The residue that stands out at this site is an aspartate. It sits between a histidine and a glycine, and it puts a negative charge on a surface otherwise made largely of isoleucine, valine, leucine and alanine. The target is holo-[acyl-carrier-protein] synthase from the Parcubacteria group, a member of the enzyme family that attaches the phosphopantetheine arm to acyl carrier protein. Every structure and every outcome described here was computed; none was measured in an assay.

Target sequence: MIGIDIADIKRFKKIKQEDFSLWEKVFTDSEWEYCFNKPNPSQHLAGIFASKEAVMKAVGSDIMKRYDLIEVTHDGNGKPNVVLKTKEIHKLEISISHDGGLAIAVAIKIK

The binder was a 63-residue miniprotein made of helices.

Starting binder sequence: MELEEGVDFLFWIAKKVKSPRLRVKVLKMARNLIERYAENPSPRLRELYRIIDRMIRELEAAQ

The predicted pose of the binder on its target:
Amino acid sequence: MIGIDIADIKRFKKIKQEDFSLWEKVFTDSEWEYCFNKPNPSQHLAGIFASKEAVMKAVGSDIMKRYDLIEVTHDGNGKPNVVLKTKEIHKLEISISHDGGLAIAVAIKIK
Amino acid sequence: MELEEGVDFLFWIAKKVKSPRLRVKVLKMARNLIERYAENPSPRLRELYRIIDRMIRELEAAQ
Repeated sequence: MIGIDIADIKRFKKIKQEDFSLWEKVFTDSEWEYCFNKPNPSQHLAGIFASKEAVMKAVGSDIMKRYDLIEVTHDGNGKPNVVLKTKEIHKLEISISHDGGLAIAVAIKIK
Repeated sequence: MELEEGVDFLFWIAKKVKSPRLRVKVLKMARNLIERYAENPSPRLRELYRIIDRMIRELEAAQ
């Protein structure tokens, strides 16, 4: 129904743009490009990671530890959205906030 | 988890975070969950909404 996750931004501070091959199982190339086009990539990496964790908690066993099945996108206003690459269709909404060294995400499964 | 449990958890997080700006953001996430998804809120959830809304207003007035 609802998934919530918190990620420590510090975990992502040493990640450089050229490190993509080390992280491609977690982040898509589009997500990576988005984050590294921002002034502070680490908080956006943390936000996307927390979002995927929250989505996994909201959906459950179908996608546990399947970061590759979850893509976080952003619209023209910066509002985050999630695209699931699962066989079953799940309609989800997500919200992400970050400040003070933490990223927090909420995912809601819409029935 | 269920909606009320999610609101409880966000409220708990808001009380623990050190940054006042993040506290407001988390409280707003909790308030938004209630506003958008609570179709028939329990009396407890309605009271929690009132508390959260007041805390947001007080924190923003102090900024």

The aspartate is D99 of the target. In the starting model, binder R21 formed a salt bridge with it, and binder L22, the next residue along helix 2, lay against target H98, D99, L102 and I104. Further along the same helix, K25 hydrogen-bonded to the backbone of H98, M29 covered S95, I104, A105 and V106, and L33 met V106. R36 and Y37 both reached the target's other acid, E93, by a salt bridge and a hydrogen bond respectively, and Y37 also rested on I108 and I110. Helix 1 supplied L3 against I2, F9 and L10 against I4, and I13 against I6. Ahead of it, M1 paired backbone to backbone with I2.

The first mutant combined L3A + G6P + L22K, edits predicted to make the binder bind the target much worse than the parent sequence. L3 and L22 had both been making hydrophobic contact, with I2 and with the patch from H98 to I104, while G6 in helix 1 only brushed I4. The model of the mutant gave no reliable placement on the target, so there were no new contacts to read. Lysine's charge was probably a poor substitute for leucine beside L102 and I104, but three edits came together and none can be singled out. The parent sequence stayed as it was.

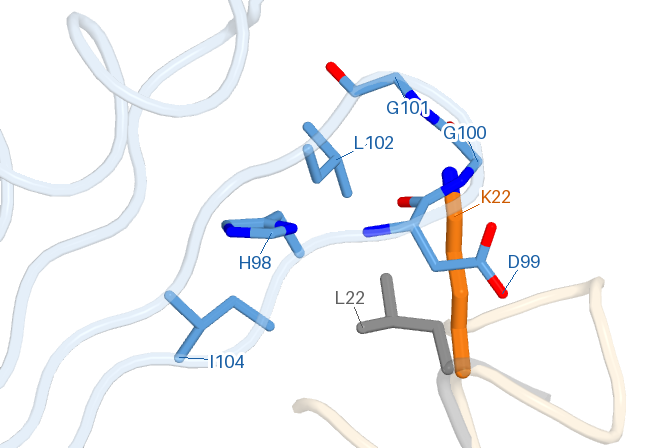
Close-up of L22K laid onto the earlier design's pose, with the old side chain in gray, the new one in orange, and target residues H98, D99, G100, G101, L102 and I104 in blue. Each close-up shows one of several predicted models, with close polar atoms joined by dashes; the discussion ignores those that don't recur across predictions.

For the R21N + L22N mutant, predicted affinity for the target fell far below that of the parent sequence. These neighbors in helix 2 had served D99 in different ways, R21 through its charge and L22 through contact that extended to H98, L102 and I104. With asparagine at both positions, the binder could not be placed dependably. Asparagine is neutral and polar, so it could supply neither arginine's positive charge nor leucine's greasy surface. Which loss mattered more was not resolved, and neither edit was kept.

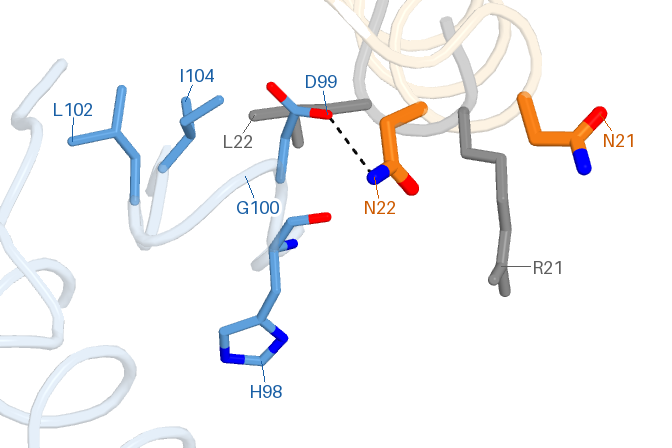
Close-up of L22N and R21N near target residues H98, D99, G100, L102 and I104.

Next came the binder carrying E2N + L22V, which was predicted to underperform the parent sequence by a wide margin in binding the target. E2, in the loop before helix 1, made only marginal contact with I2, whereas L22 was central to the patch around D99. Again the model offered no trustworthy pose. Valine is hydrophobic but smaller than leucine, so it may have filled the space near L102 and I104 less well. E2N was present too, so the blame could not be assigned from this mutant alone, and the parent sequence was retained.

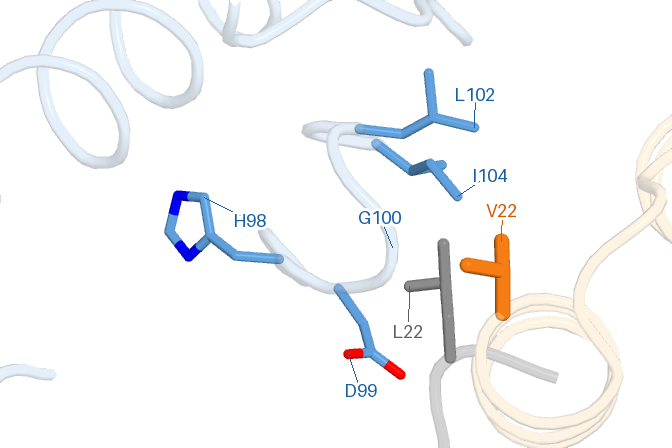
Close-up of L22V near target residues H98, D99, G100, L102 and I104.

The binder was then modified through E2N + Y37M, and its predicted affinity for the target held steady against the parent sequence. N2 grazed I2 just as E2 had. At the far end of helix 2, Y37 had hydrogen-bonded to E93 and rested on I108 and I110; M37 gave up the hydrogen bond and the contact with I110, kept I108, and picked up M1 of the target. Elsewhere, L22 lost its contact with H98, and L33 lost V106. Methionine's flexible, hydrophobic side chain may have made up for part of what the tyrosine had provided. With no gain predicted, these edits were not carried forward.

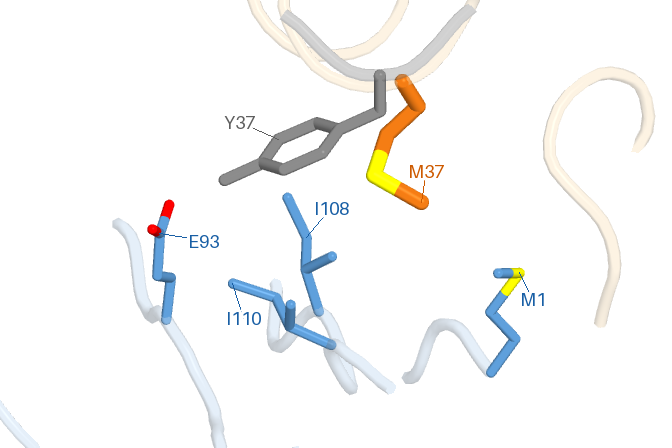
Close-up of Y37M near target residues M1, E93, I108 and I110.

E2N + G6A + R36K was predicted to make the binder bind the target much better than the parent sequence. N2 still made only slight contact with I2. In helix 1, A6 now lay against I2, where G6 had merely skimmed I4. In helix 2, K36 kept the salt bridge with E93 that R36 had formed. The methyl group that alanine adds to glycine may have helped by giving I2 a little more hydrophobic surface to meet, but the three edits arrived together and their shares are unknown. All three were carried forward, giving a new parent sequence with N2, A6 and K36.

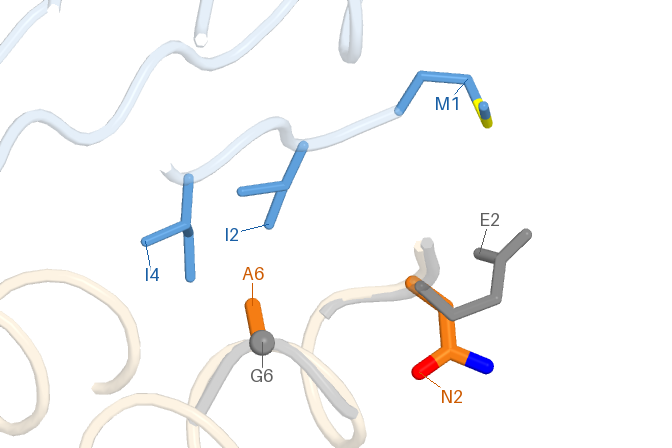
Close-up of G6A and E2N near target residues M1, I2 and I4.

For the L3V + L22A mutant, predicted affinity for the target dropped far below that of this new parent sequence. L3 had been in contact with I2, and L22 with D99, L102 and I104. Both replacements were hydrophobic, yet the binder could no longer be placed with any certainty. Both were also smaller than leucine, so lost contact area is a likely reason, though the pair cannot be separated. The parent sequence did not change.

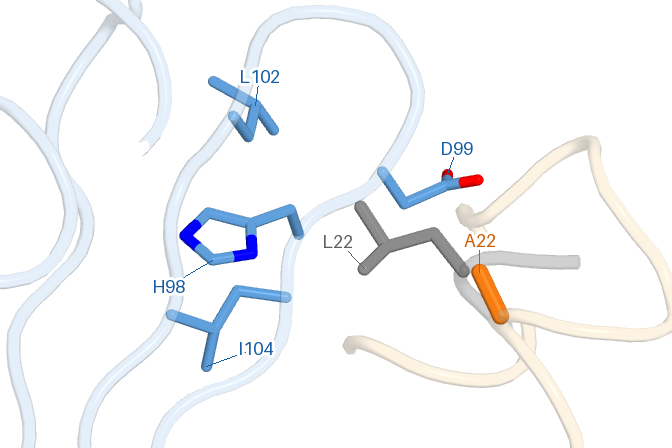
Close-up of L22A near target residues H98, D99, L102 and I104.

The binder carrying N2Y + Y37K was likewise compared with the parent sequence, and it was predicted to do far worse in binding the target. Y2 had no lasting contact with the target, where N2 had at least brushed I2. K37 held on to I108 but lost both the hydrogen bond to E93 and the contact with I110, and L33 came away from V106. Lysine lacks tyrosine's aromatic ring, which may account for the thinner contact with the isoleucines. Because position 2 changed as well, the result does not isolate K37. Neither edit was retained.

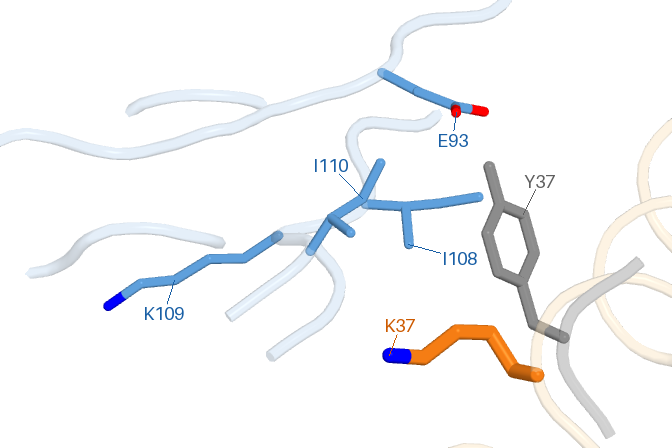
Close-up of Y37K near target residues E93, I108, K109 and I110.

The next change to the binder was I51E alone, and its predicted affinity for the target fell, by a clear but less drastic amount. Position 51 is in helix 3 and had no steady contact with the target before or after the edit, so the interface does not explain the loss. One possibility is that a charged glutamate suited the binder's own fold less well than the hydrophobic isoleucine did. I51 stayed in the parent sequence.

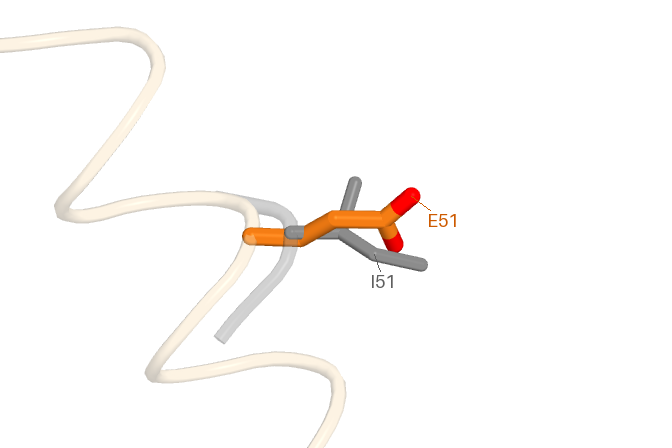
Close-up of I51E, with no target residue close enough to be drawn.

S19A, again a single edit, was predicted to make the binder bind the target much worse. S19 is in the loop leading into helix 2, where it lay at the edge of D99 and G100. A19 kept only a faint contact with G100. The edit removed a hydroxyl group, and the lost polarity beside charged D99 may have mattered, although the change in contacts looks small for so large a predicted effect. The serine was kept.

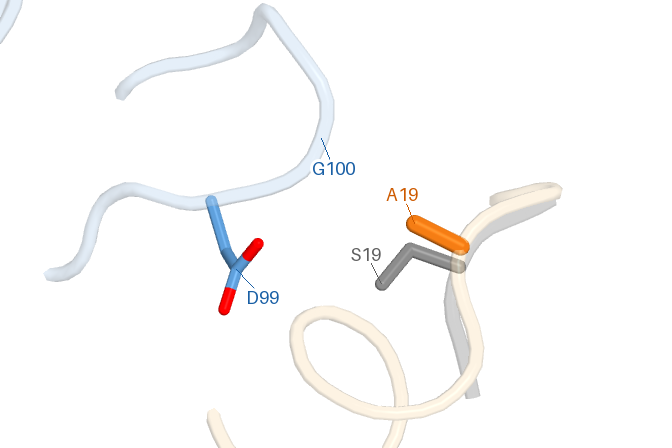
Close-up of S19A near target residues D99 and G100.

For the F9I mutant, predicted affinity for the target sank well below that of the parent sequence. Position 9 is in helix 1, facing I4 of the target, and both the phenylalanine and the isoleucine made contact there. The listed contacts therefore do not account for the drop. Isoleucine is the smaller side chain and has no aromatic ring, so it may have covered less of I4, but that is only an inference. F9 remained in place.

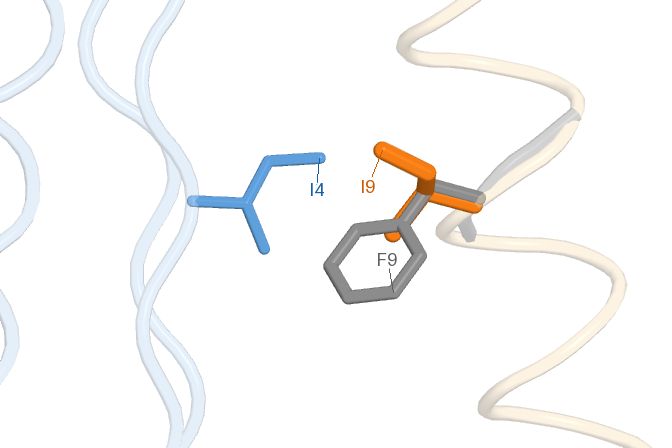
Close-up of F9I near target residue I4.

Next was the binder carrying D8E + D53E, which was predicted to outperform the parent sequence in binding the target. D8 is in helix 1 and D53 in helix 3, and neither the aspartates nor the glutamates that replaced them had a steady contact with the target. Both edits preserved the negative charge and lengthened the side chain slightly. Nothing at the interface explains the gain, and the two were not tested apart. Both were carried forward, so the parent sequence now had E8 and E53.

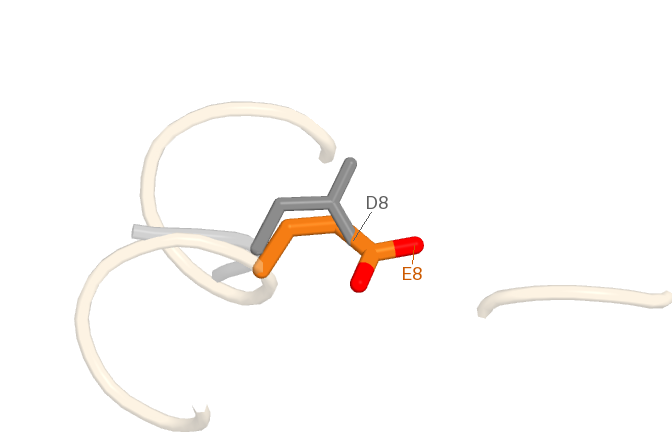
Close-up of D8E, with no target residue close enough to be drawn.

Position 9 was then modified again, this time through F9R, and the binder's predicted affinity for the target rose clearly above that of the parent sequence. R9 stayed against I4, as F9 had, and M1 of the binder now reached I4 as well. Arginine has a long side chain that can lie along a hydrophobic residue while its charged end tolerates water, which may be why this site accepted it. As a single edit, F9R can be credited with the predicted gain, and R9 joined the parent sequence.

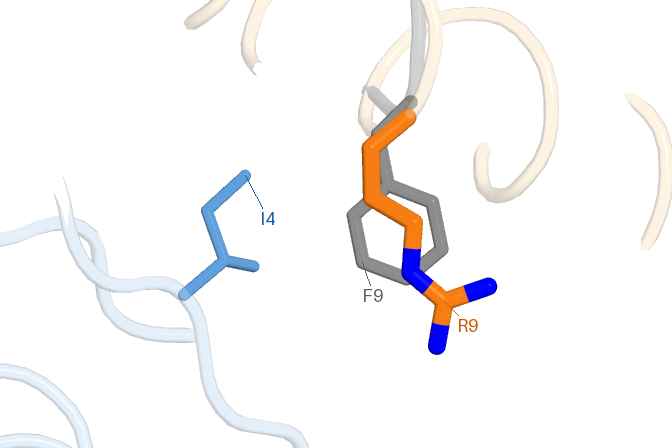
Close-up of F9R near target residue I4.

N2F + R21W + Y37H was predicted to make the binder bind the target much worse than the parent sequence now carrying R9. F2 was no closer to I2 than N2 had been. W21 kept only a loose contact with D99, where R21 had both rested on the aspartate and formed a salt bridge with it. H37 kept I108 but lost the hydrogen bond to E93 and the contact with I110. Beyond the edited positions, K25 lost its own salt bridge with D99, and M1 lost I4. Replacing arginine with uncharged tryptophan beside an acid was probably costly, but the three edits were not separated. None was kept.

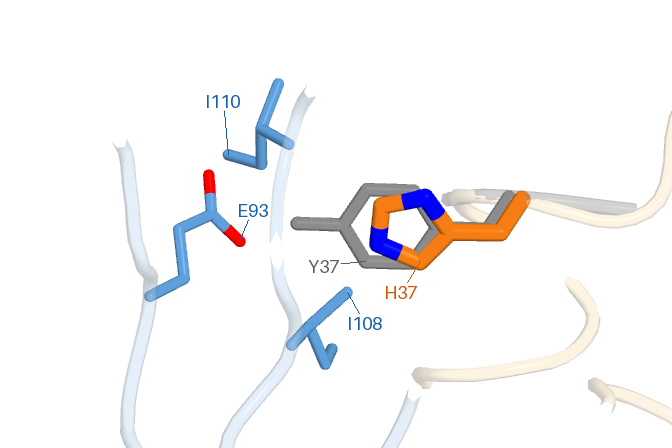
Close-up of Y37H near target residues E93, I108 and I110.

For the V26F mutant, predicted affinity for the target fell steeply relative to the parent sequence. V26 is in helix 2 and made only slight contact with I104. With phenylalanine there, the model no longer settled on a dependable position for the binder. The bulk of the aromatic ring is the likely problem, since valine is much smaller. This was a single edit, so the predicted loss belongs to it, and V26 was kept.

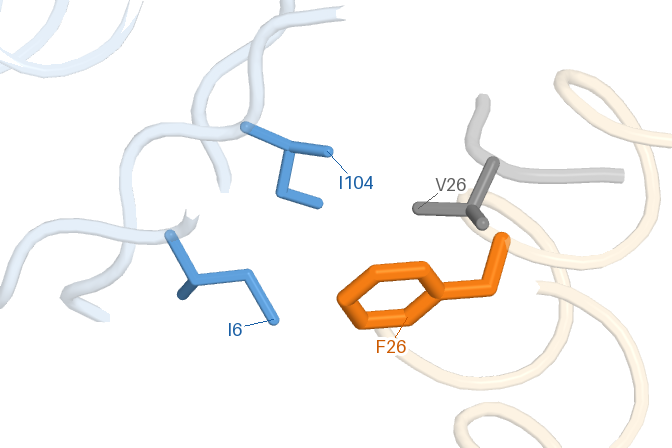
Close-up of V26F near target residues I6 and I104.

The binder was next given L22T on its own, and it was predicted to fall far short of the parent sequence in binding the target. L22 had covered H98, D99, L102 and I104. T22 touched only D99, making one hydrogen bond to it from the threonine's backbone and another from its side chain to the aspartate's backbone. Other binder contacts went too: M1 with I4, the hydrogen bond from S19 to D99, and K25 with S97. Threonine is smaller and more polar than leucine, so the new hydrogen bonds probably did not repay the lost hydrophobic contact. The leucine stayed.

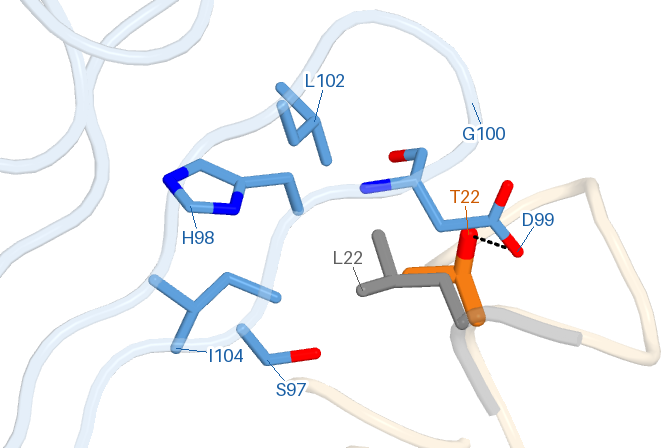
Close-up of L22T near target residues S97, H98, D99, G100, L102 and I104.

L3P + A6P + M29Q came next, and with these edits the binder's predicted affinity for the target fell a long way below the parent sequence. L3 and A6 had both met I2 from helix 1, while M29 in helix 2 had spanned S95, I104, A105 and V106. No believable pose came out of the model. Glutamine is more polar than methionine and so less suited to that largely hydrophobic stretch, but two prolines had also entered helix 1, and the loss cannot be assigned. The parent sequence was left unchanged.

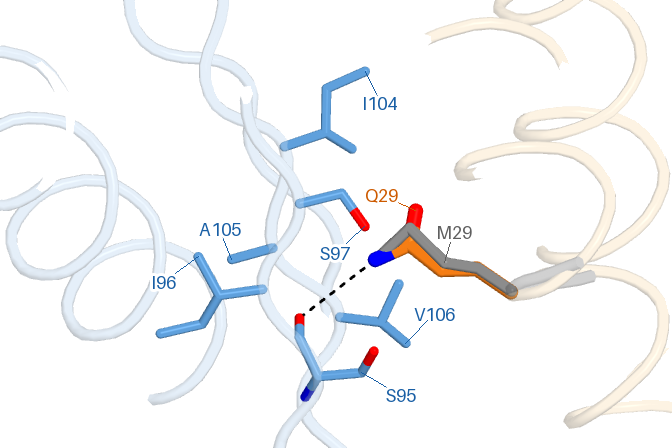
Close-up of M29Q near target residues S95, I96, S97, I104, A105 and V106.

M1T + L3F + Y37I was predicted to make the binder bind the target much worse than the parent sequence. M1 had paired its backbone with that of I2 and rested on I2 and I4, L3 had also met I2, and Y37 had joined E93 to I108 and I110. The mutant had no dependable pose, so the fate of those contacts is unknown. Isoleucine has no polar group with which to replace tyrosine's hydrogen bond to E93, which may have contributed. The edits came as a set, and none was retained.

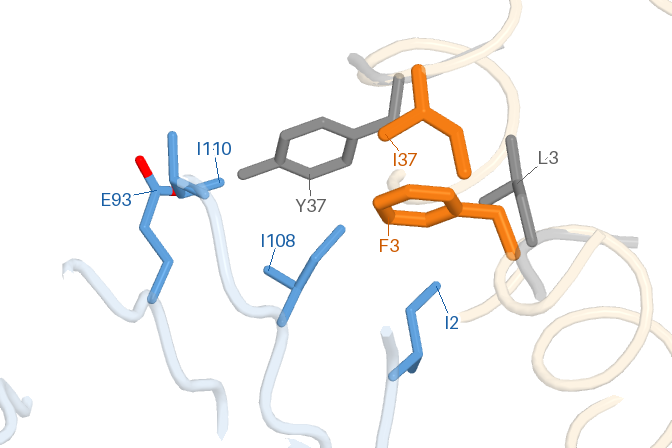
Close-up of Y37I and L3F laid onto the earlier design's pose near target residues I2, E93, I108 and I110.

For the L3R + R9K mutant, predicted affinity for the target was again far lower than that of the parent sequence. Both new side chains, R3 against I2 and K9 against I4, touched the same target residues as the ones they replaced. The only listed loss was elsewhere, where L33 came away from V106. A charge in place of leucine beside I2 may have been unfavorable, but the contacts explain little, and the mutant does not show whether lysine alone would be tolerated at position 9. The parent sequence stood.

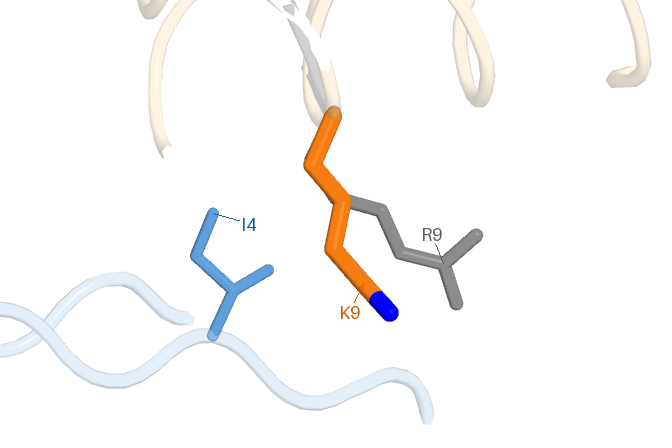
Close-up of R9K near target residue I4.

The best design overall was therefore the one reached with F9R. It differs from the starting binder by E2N, G6A, D8E, F9R, R36K and D53E, and it was predicted to bind far better than that start.

Final binder sequence: MNLEEAVERLFWIAKKVKSPRLRVKVLKMARNLIEKYAENPSPRLRELYRIIERMIRELEAAQ

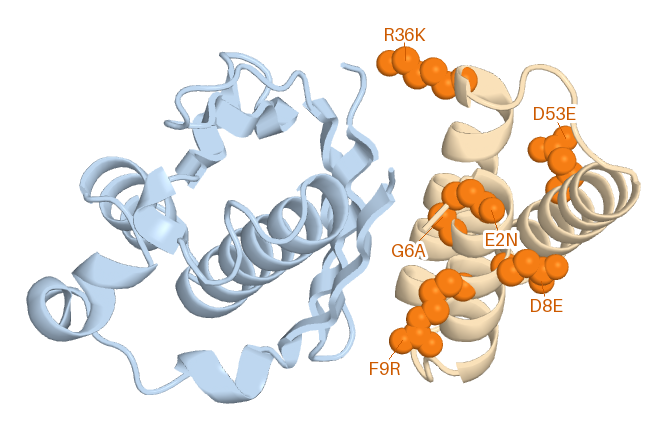
The whole final complex, with the target in pale blue, the binder in pale orange, and the side chains that differ from the start shown as orange spheres.

Taken together, the predictions favor a binder that lays hydrophobic side chains along the target's strands and places a few polar ones at its acids. The clearest position is 22, which wants leucine against H98, D99, L102 and I104. Lysine, asparagine, valine, alanine and threonine all accompanied large predicted losses there, and threonine did so alone. Around D99, the final model combines salt bridges from R21 and K25 with a hydrogen bond from S19. Removing the serine's hydroxyl was costly by itself, whereas replacements for R21 were tried only in company, and K25 was never edited.

At the other acid, E93, a positive charge at position 36 is favored, and either arginine or lysine can form the salt bridge. Tyrosine at 37 adds a hydrogen bond and contact with I108 and I110. Methionine matched it in the starting background, alongside E2N, while lysine, histidine and isoleucine appeared only in losing combinations, so the preference for tyrosine is moderate.

Near I2 and I4, the predictions favor leucine at 3, a small alanine at 6 and a long arginine at 9. Every replacement of L3 failed, though always alongside other edits, and proline at 6 appeared only in losing sets. At 9, arginine beat phenylalanine and isoleucine did badly, while lysine remains unsettled. M29 suits the stretch from S95 to V106, with glutamine a doubtful substitute, and L10, I13 and L33 supply further hydrophobic contact but were never tested. What to avoid most clearly is bulk at 26, where phenylalanine alone was predicted to be very damaging. Positions away from the interface also deserve care, since I51E was predicted to weaken binding and D8E + D53E to improve it, without any of them touching the target.